# A Strand Edge, a Basic Helix and a Greasy Corner: Recognizing a SnoaL-like Domain

## The target and its site

The target is a SnoaL-like domain-containing protein from an unclassified Microbacterium. SnoaL-like domains are small folds in which a curved sheet packs against helices.

Target sequence: MGAEERILQELASSWVSLAAEYAENAAGVTAYYIYGSSEHGASTANAYFEQDGVVVFPGALVGADRSLVRSMMSTLVSDMKDAGAAFVAAGLAAPTEYRLEYRVEGGKLDLQLEFEQLYGPGLRDRSPIVGIEYWLGDRAPKLIRGS

The site has three parts. A strand running from Ala42 to Asn46 offers its backbone for pairing. Beside it, a helix carries the basic residues Arg66, Arg70 and Lys81, with Met73, Ser74 and Val77 among them. At the far side, Pro128, Ile129 and Leu143 form a hydrophobic corner.

The binder is a minibinder of 69 residues.

Starting design: DEDEVEIEVYLPDDDEDDEEYISVFDNDSKSAVRALLEAVAALGLKVNADAEQLDEVLGEDYEEILRRR

Predicted complex (target, then binder):
Amino acid sequence: MGAEERILQELASSWVSLAAEYAENAAGVTAYYIYGSSEHGASTANAYFEQDGVVVFPGALVGADRSLVRSMMSTLVSDMKDAGAAFVAAGLAAPTEYRLEYRVEGGKLDLQLEFEQLYGPGLRDRSPIVGIEYWLGDRAPKLIRGS
Amino acid sequence: DEDEVEIEVYLPDDDEDDEEYISVFDNDSKSAVRALLEAVAALGLKVNADAEQLDEVLGEDYEEILRRR
């Protein structure tokens, strides 16, 4: 197993474990969507959950302890930064974006990577704060709307 | 090191106990911090961060950046 594969397997295992731990008492969860962005000195990561057919922010997941959201996000970020450092130490380019989908039934995992700058003038003009929207489109949970 | 700052981004709520954390960022440059604060202001969100650490990285009062938007 090459260094790239080992780094990604370790990251994916850690991220899925964190999301599963957070969601362990929530009913009706069918998928985790874990998004990470690391470019231009800004690193962020978060997990979103498909519950009863709707993708929700972790703080809106019914059945989870929302007081744990902050620590979960901080650990997701730390794990992503560790993976990035491991890529660099191996002489490889570190991804700028990670998109991990985990289907709870069957344990199917899909991980998509990007290596180019994605945000900035002439590129995505919004923030990684709403990076899930570039991935999931209309299915992404939205910041407050008039509903 | 001392240039890296963690910024928590949350959705403002009139219910004091129901604030929703949206993102956590680790930022290691002045330009990264500034870009995040501008996005926070544009999205109508709020931040929670170590103010002394944030001001040190920026070299200015971070609340003035938020006020400009």

Its second strand, roughly Glu20 to Asn27, lies along the target strand. Ile22, Val24, Asp26 and Asp28 make backbone hydrogen bonds to it, while Glu4, Glu8 and Asp26 form salt bridges with the basic helix. Phe25, Leu36, Leu43 and Leu45 cover the hydrophobic corner.

No laboratory measurement enters this account: the structures and the binding outcomes are all computational predictions. Each trial mutates the running best, and its mutations are carried forward together only if the variant is predicted to bind better.

## The central strand and the first helix

Trial 1 combines Phe25 to Met in strand 2, Asp28 to Lys in the loop after it, and Leu36 to Ile in helix 1. Predicted affinity for this variant goes down sharply, so the running best stands. Before the change, Phe25 lies against Ala42, Thr44, Pro128 and Ile129, Asp28 pairs backbone to backbone with Gly41, and Leu36 covers Ile129. Afterward the model finds no reliable placement for the binder. One plausible factor is the loss of an aromatic ring from the hydrophobic corner, but the three changes cannot be separated.

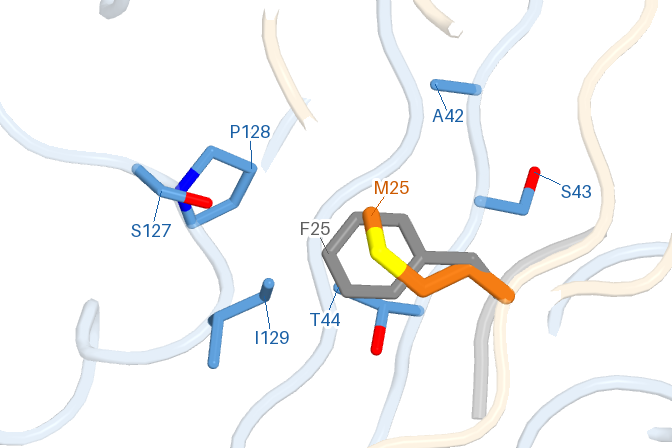
Phe25 to Met, with the old side chain in gray, the new one in orange and target residues, including Thr44, Pro128 and Ile129, in blue. Only one of the repeated predictions is pictured each time, with dashes for its possible hydrogen bonds; the text counts only contacts that most of the models share.

Trial 2 pairs Ser23 to Leu, in the middle of strand 2, with Leu43 to Met, near the end of helix 1. The binder is likely much looser than the running best, by prediction, and neither mutation is kept. Ser23 makes only light contact with Thr44, Met73 and Ile129, whereas Leu43 sits firmly against Ile129 and Leu143. The variant has no dependable modelled pose, so its contacts cannot be read. The larger side chain at position 23 may be hard to accommodate, though this trial alone cannot show it.

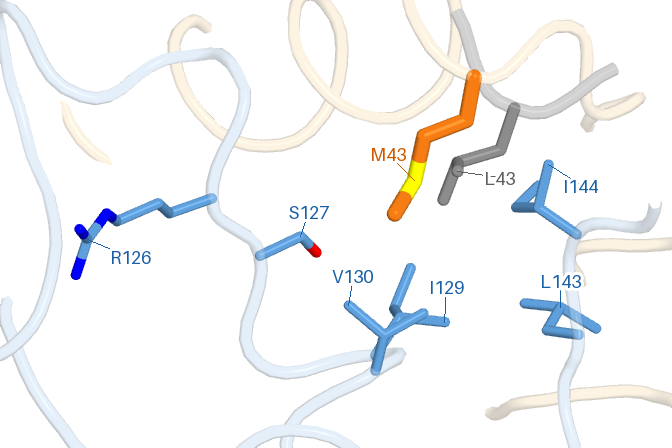
Leu43 to Met, shown with target residues Ile129, Val130 and Leu143.

Trial 3 brings together Glu19 to Gln in the loop before strand 2, Leu36 to Ser and Leu43 to Val. Scoring against the target places the variant far below the running best, which is unchanged. Glu19 originally makes a backbone hydrogen bond to Arg66, while the two leucines cover Ile129, with Leu43 also reaching Leu143. Once again the computed binding pose is unreliable. Ser36 is small and polar and Val43 is shorter than leucine, so a likely contributor is lost hydrophobic cover.

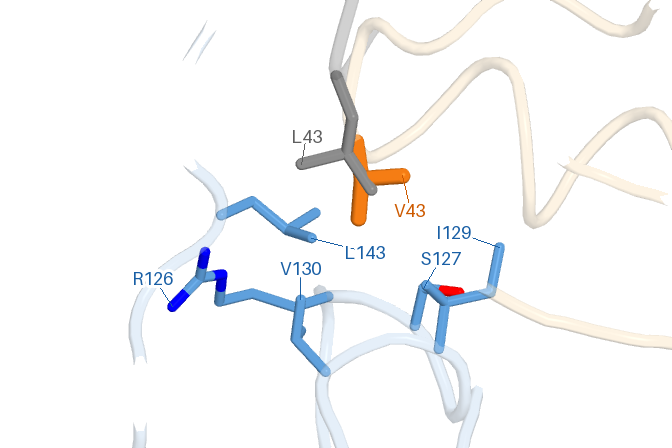
Leu43 to Val, shown with target residues Ile129, Val130 and Leu143.

## The arginine-facing tyrosine and the strand end

Trial 4 joins Tyr21 to Phe and Asn27 to Leu, both in strand 2, with Val40 to Arg in helix 1. In the model, the interaction with the target is weakened, plainly though not drastically, and the running best stays. Tyr21 starts against Arg70; Phe21 touches Val69, Arg70 and Met73. Leu27 gains firm contact with Ala42, and the binder's Tyr10 gains a hydrogen bond to Arg70, while Ala32 loses its hold on Ala42. Residue 40 only grazes Ile129 before and after. These contacts do not explain the decline, although a charged arginine beside the hydrophobic Ile129 is a possible cost.

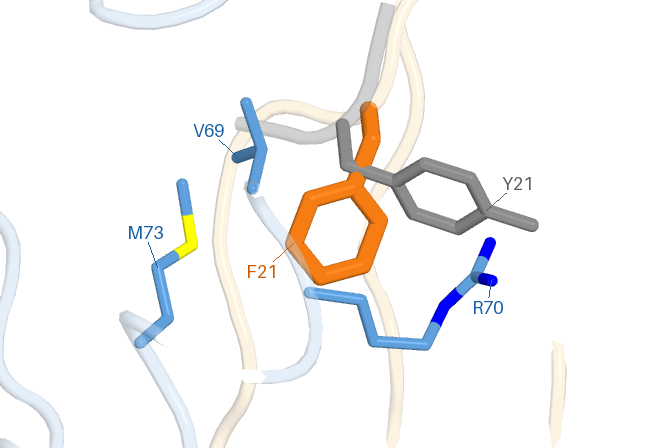
Tyr21 to Phe, shown with target residues Val69, Arg70 and Met73.

Trial 5 changes two strand 2 residues, Tyr21 to Gln and Val24 to Ala. Recognition of the target is predicted to be far poorer, and neither mutation is adopted. In the running best, Tyr21 lies against Arg70, while Val24 fills space beside Met73 and its backbone hydrogen-bonds to Thr44. The variant's position on the target is not predicted with confidence. Both replacements reduce hydrophobic surface, which may be the reason, but their separate effects remain unknown.

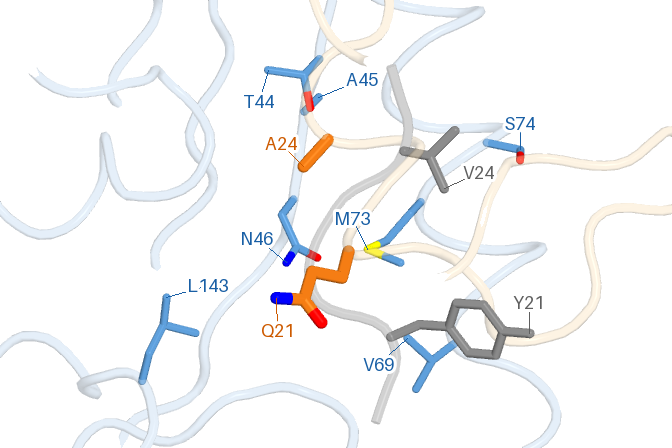
Val24 to Ala and Tyr21 to Gln, with the variant laid onto the earlier design's pose beside target residues Thr44, Arg70 and Met73.

Trial 6 combines Leu11 to Ile in strand 1 with Asn27 to Leu at the end of strand 2. Predicted affinity for this variant goes up, and both mutations are carried forward into a new running best. Leu11 makes slight contact with Ile144, whereas Ile11 settles against Arg145. Asn27 grazes Gly41 and Ala42; Leu27 presses on Ala42. There are small losses, as Glu8 no longer lies along Arg70, though their salt bridge remains, and Ala32 gives up Ala42. A hydrophobic side chain probably suits Ala42 better than a polar one, but the gain belongs to the pair.

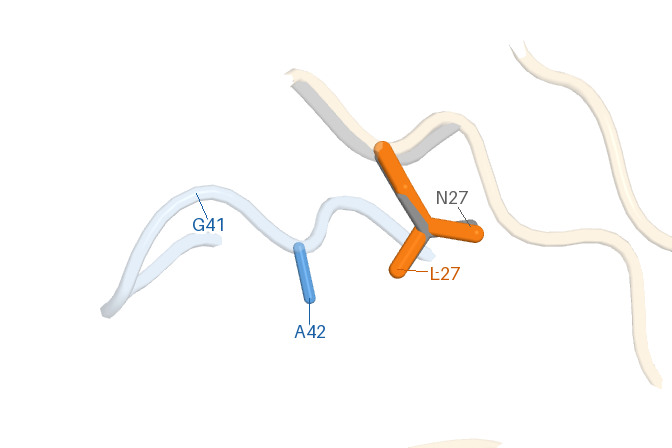
Asn27 to Leu, shown with target residues Gly41 and Ala42.

## The hydrophobic corner

Trial 7 changes Leu36 to Met in helix 1 and Leu45 to Glu in the loop after it. The modelled binder is likely much looser than the running best, which keeps both leucines. Leu36 rests on Ile129 and Leu45 on Leu143 beforehand; afterward neither replacement holds a lasting contact with the target. A negative charge is a poor substitute for leucine beside Leu143, a likely part of the problem, although Met36 changes at the same time.

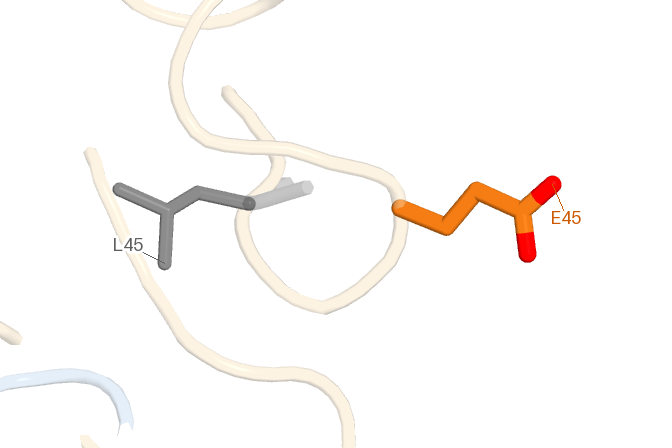
Leu45 to Glu, with the old binder laid onto the new pose and no target residue close enough to be drawn.

Trial 8 places Val40 to Thr in helix 1 alongside Gly44 to Tyr and Leu45 to Gly in the following loop. Scoring places the variant far below the running best, so nothing is carried over. Val40 touches Ile129 lightly, Gly44 has no lasting target contact, and Leu45 covers Leu143. With the mutations, the prediction offers no trustworthy pose. Glycine has no side chain with which to cover Leu143, which may matter, but the bulky new tyrosine could equally be involved.

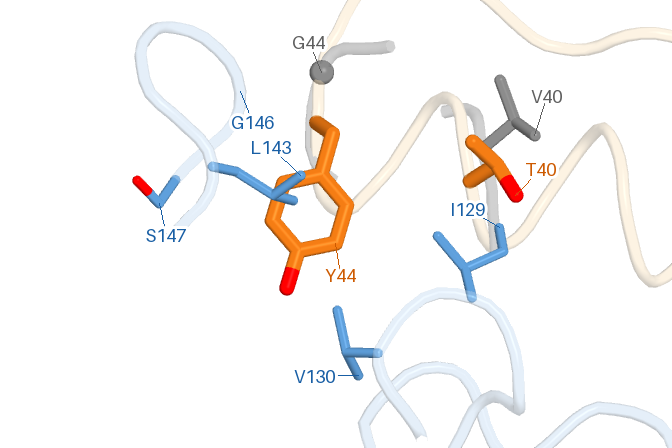
Gly44 to Tyr and Val40 to Thr, with the variant laid onto the earlier design's pose beside target residues Ile129, Val130 and Leu143.

## The strand end and the start of helix 1

Trial 9 changes Asp26 to Ser and Leu27 to Pro in strand 2, and Ala32 to Arg at the start of helix 1. The interaction with the target is severely weakened in the prediction, and the running best remains. Asp26 had paired with the backbone of Ser43, formed a salt bridge with Lys81 and touched Val77; Ser26 only brushes Ala42. Pro27 moves from Ala42 to Gly41, and Arg32 exchanges Gly41 for His40, including a hydrogen bond to its backbone. The whole binder shifts, and Ile22 and Val24 lose their backbone hydrogen bonds. Proline, which fits poorly in a paired strand, may contribute alongside the lost charge.

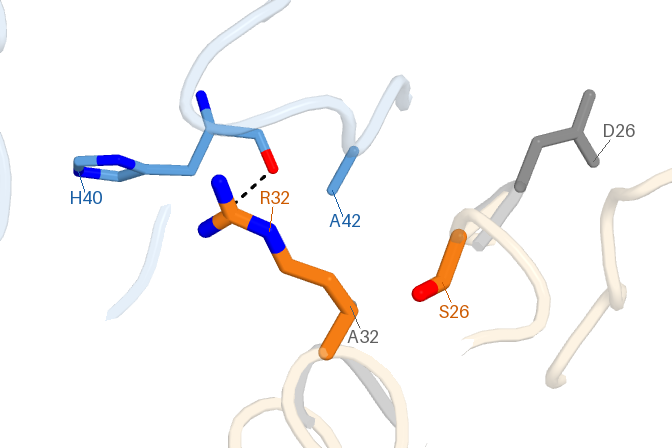
Asp26 to Ser and Ala32 to Arg, with the old binder laid onto the new pose beside target residues His40 and Ala42.

Trial 10 unites Ile22 to Val and Phe25 to Tyr in strand 2 with Ala39 to Gly in helix 1. Recognition of the target is predicted to be far poorer, and the running best is retained. Val22 keeps its backbone hydrogen bond to Asn46 and its contact with Leu143, but loses Phe57. Tyr25 holds the old surface, adds Ala42 and hydrogen-bonds to the backbone of Ile129. Gly39 loses slight contacts with Ser127 and Ile129, and Leu43 leaves Leu143. Reduced hydrophobic cover may outweigh the new hydrogen bond, though the size of the drop is not fully explained.

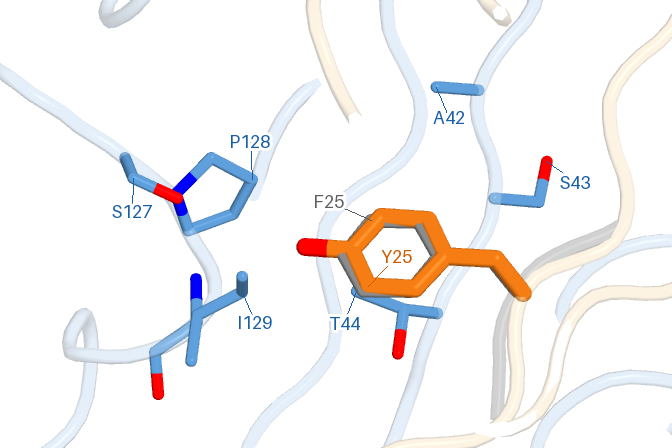
Phe25 to Tyr, shown with target residues Thr44, Pro128 and Ile129.

## The basic helix

Trial 11 introduces Glu8 to Lys in strand 1, Tyr21 to Arg in strand 2 and Leu45 to Trp in the loop after helix 1. Predicted affinity for the variant goes down sharply, and none of the three is kept. Glu8 forms a salt bridge with Arg70, Tyr21 lies against the same arginine, and Leu45 covers Leu143. The mutated binder has no clear modelled position. Two new positive charges facing a basic helix probably cause repulsion, while the effect of Trp45 stays hidden.

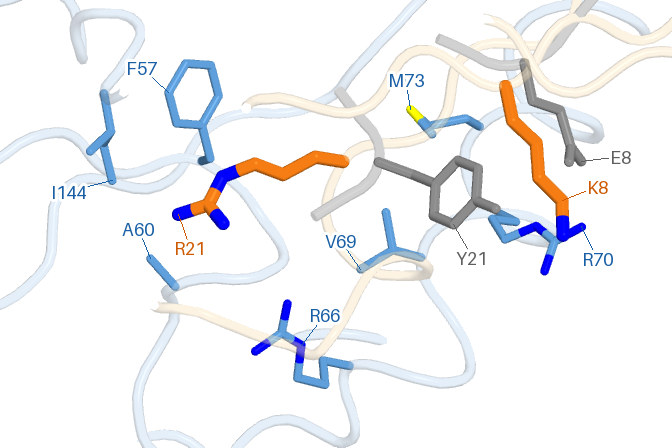
Tyr21 to Arg and Glu8 to Lys, with the variant laid onto the earlier design's pose beside target residues Arg66, Arg70 and Met73.

Trial 12 pairs Asp26 to Glu in strand 2 with Leu43 to Met in helix 1. The binder is likely about on par with the running best, by prediction, and the mutations are not carried forward. Glu26 reproduces the contacts of Asp26: backbone pairing with Ser43, the salt bridge with Lys81 and contact with Val77. Met43 stays on Ile129 and trades Leu143 for Val130. Conserved charge and hydrophobic character plausibly account for the similar result.

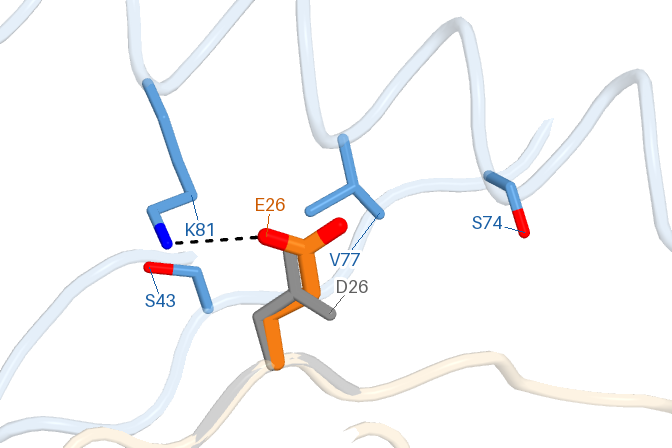
Asp26 to Glu, shown with target residues Ser43, Val77 and Lys81.

Trial 13 joins two neighbors in strand 2, Phe25 to Tyr and Asp26 to Phe. Scoring against the target places the variant below the running best, a plain decline, so both are dropped. Tyr25 preserves the contacts with Thr44, Pro128 and Ile129 and gains a hydrogen bond to the backbone of Ile129. Phe26 keeps the backbone pairing with Ser43 and the contact with Val77, adds Ser74, but loses Lys81. Glu8 gains contact along Arg70, while Leu43 loses Leu143. The missing salt bridge is a likely cost, though Tyr25 may share in it.

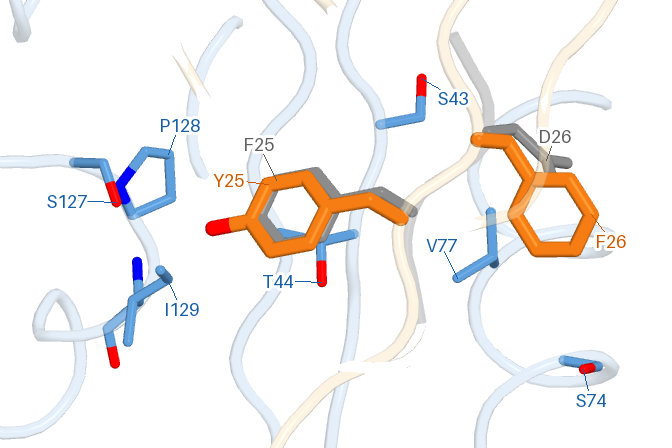
Phe25 to Tyr and Asp26 to Phe, shown with target residues Ser43, Val77 and Ile129.

Trial 14 combines Asp28 to Arg, just after strand 2, with Val40 to Leu in helix 1. In the model, the interaction with the target is greatly weakened, and the running best is unchanged. Arg28 keeps both the backbone pairing and the contact with Gly41, and Leu40 touches Ile129 as lightly as valine did. Elsewhere, Ile22 loses Phe57, and Leu36 and Leu43 lose Ile129, although Glu8 and Ser23 gain contacts. Replacing a negative charge with a positive one near a basic surface may be unfavorable, but Leu40 could also disturb the helix.

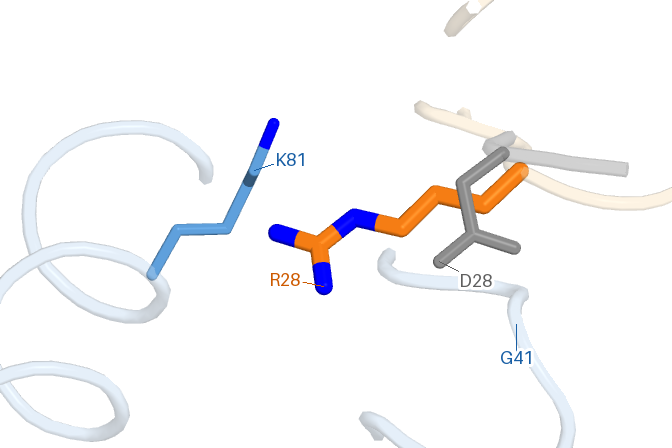
Asp28 to Arg, shown with target residues Gly41 and Lys81.

## The strand center and the outer loops

Trial 15 makes two changes, Glu19 to Asp in the loop before strand 2 and Ser23 to Arg within it. Recognition of the target is predicted to be much poorer, and neither change is kept. Asp19 grazes Arg66 just as Glu19 did. Arg23 reaches Tyr48 and Phe57 and hydrogen-bonds to Tyr48 and to the backbone of Ile129. Ile11 also gains Leu143, but Ile22 loses Phe57 and Leu43 loses Leu143. The large, charged side chain may gain its own contacts at the expense of its hydrophobic neighbors.

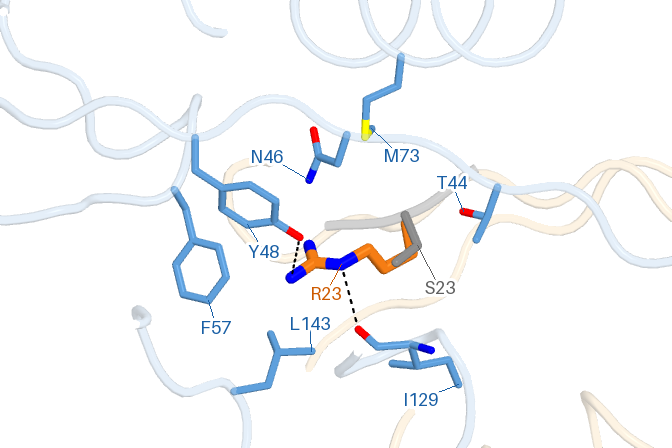
Ser23 to Arg, shown with target residues Tyr48, Phe57 and Ile129.

Trial 16 combines Asp18 to Ser before strand 2, Asp28 to Met after it and Ala39 to Gln in helix 1. Predicted affinity for this variant goes down sharply, leaving the running best in place. Ser18 brushes Arg66 as aspartate did, and Met28 keeps its pairing and contact with Gly41. Gln39 even gains a hydrogen bond and closer contact with Ser127. The listed contacts therefore do not explain the fall; the removal of two negative charges from a binder facing a basic surface is one possible reason.

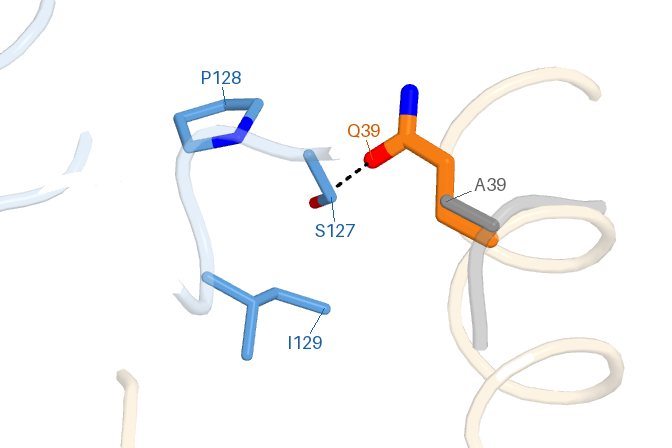
Ala39 to Gln, shown with target residues Ser127, Pro128 and Ile129.

Trial 17 brings together Asp14 to Gly in a loop of the binder, Ser23 to Ala in strand 2 and Asp55 to Asn in helix 2. The binder is likely tighter than the running best, by prediction, and all three mutations are carried forward. Positions 14 and 55 have no lasting target contact before or after. Ala23 still touches Thr44 and Met73 lightly but gives up Ile129, while Ile11 gains contact with Leu143. Small, nonpolar alanine plausibly suits the strand center, yet the contacts do not show which mutation brings the improvement.

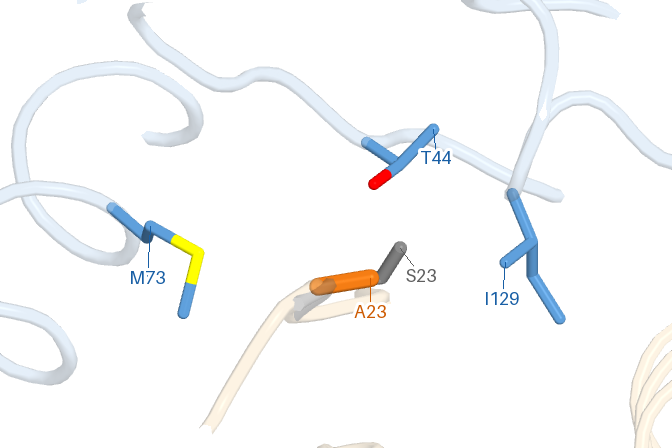
Ser23 to Ala, shown with target residues Thr44, Met73 and Ile129.

## The assembled interface

The best design overall is the variant from Trial 17. It differs from the start by Leu11 to Ile, Asp14 to Gly, Ser23 to Ala, Asn27 to Leu and Asp55 to Asn, and is predicted to bind better than the starting design. Its modelled interface is confident and retains the strand pairing, the salt bridges to Arg70 and Lys81, and the cover over Ile129 and Leu143. Asp18 now also forms a salt bridge with Arg66.

Final design: DEDEVEIEVYIPDGDEDDEEYIAVFDLDSKSAVRALLEAVAALGLKVNADAEQLNEVLGEDYEEILRRR

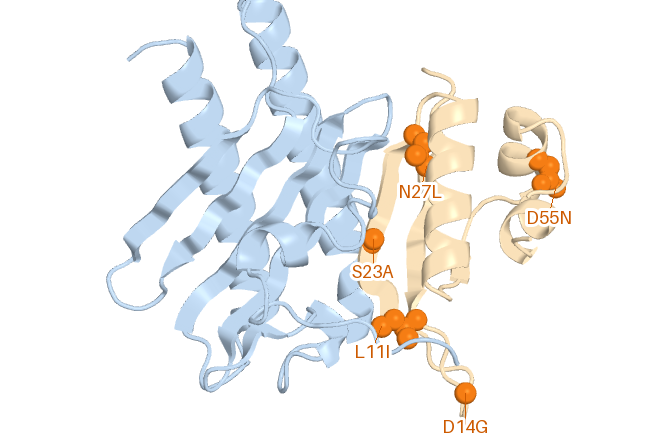
The whole final complex, with the target in pale blue, the binder in pale orange and the side chains that differ from the start as orange spheres.

## What this target wants from a binder

The predictions favor a binder strand that pairs with Ala42 to Asn46, anchored by the backbones of Ile22, Val24, Asp26 and Asp28. Pairing alone is not enough, since several variants keep it and still fall.

Facing the basic helix, the predictions favor acidic side chains. Position 26 appears to need a negative charge for Lys81: glutamate is tolerated in company with Met43, while variants with serine or phenylalanine decline. Glu8 suits Arg70, and lysine there is best avoided. At position 28, lysine, arginine and methionine all appear in much weaker variants, so aspartate is the safer choice. Tyr21 is also worth keeping, as phenylalanine, glutamine and arginine all occur in declining combinations.

The hydrophobic corner calls for Phe25, Leu36, Leu43 and Leu45. Methionine at 43 is the one substitution among these to appear in a variant that holds level, though another variant containing it falls. Glutamate, glycine and tryptophan at 45 all accompany large losses. Tyrosine at 25 gains a hydrogen bond, but neither variant containing it improves.

At the strand center, position 23 seems to prefer something small: alanine appears in an improved variant, leucine and arginine in much weaker ones. At position 27, leucine reaches Ala42 and belongs to one improved and one weaker combination, while proline is best avoided. Every trial mixes mutations, so these preferences are inferences, not isolated effects. The broad advice is to keep the strand paired, the helix-facing side acidic and the corner greasy, and to treat a new contact as no guarantee of stronger predicted binding.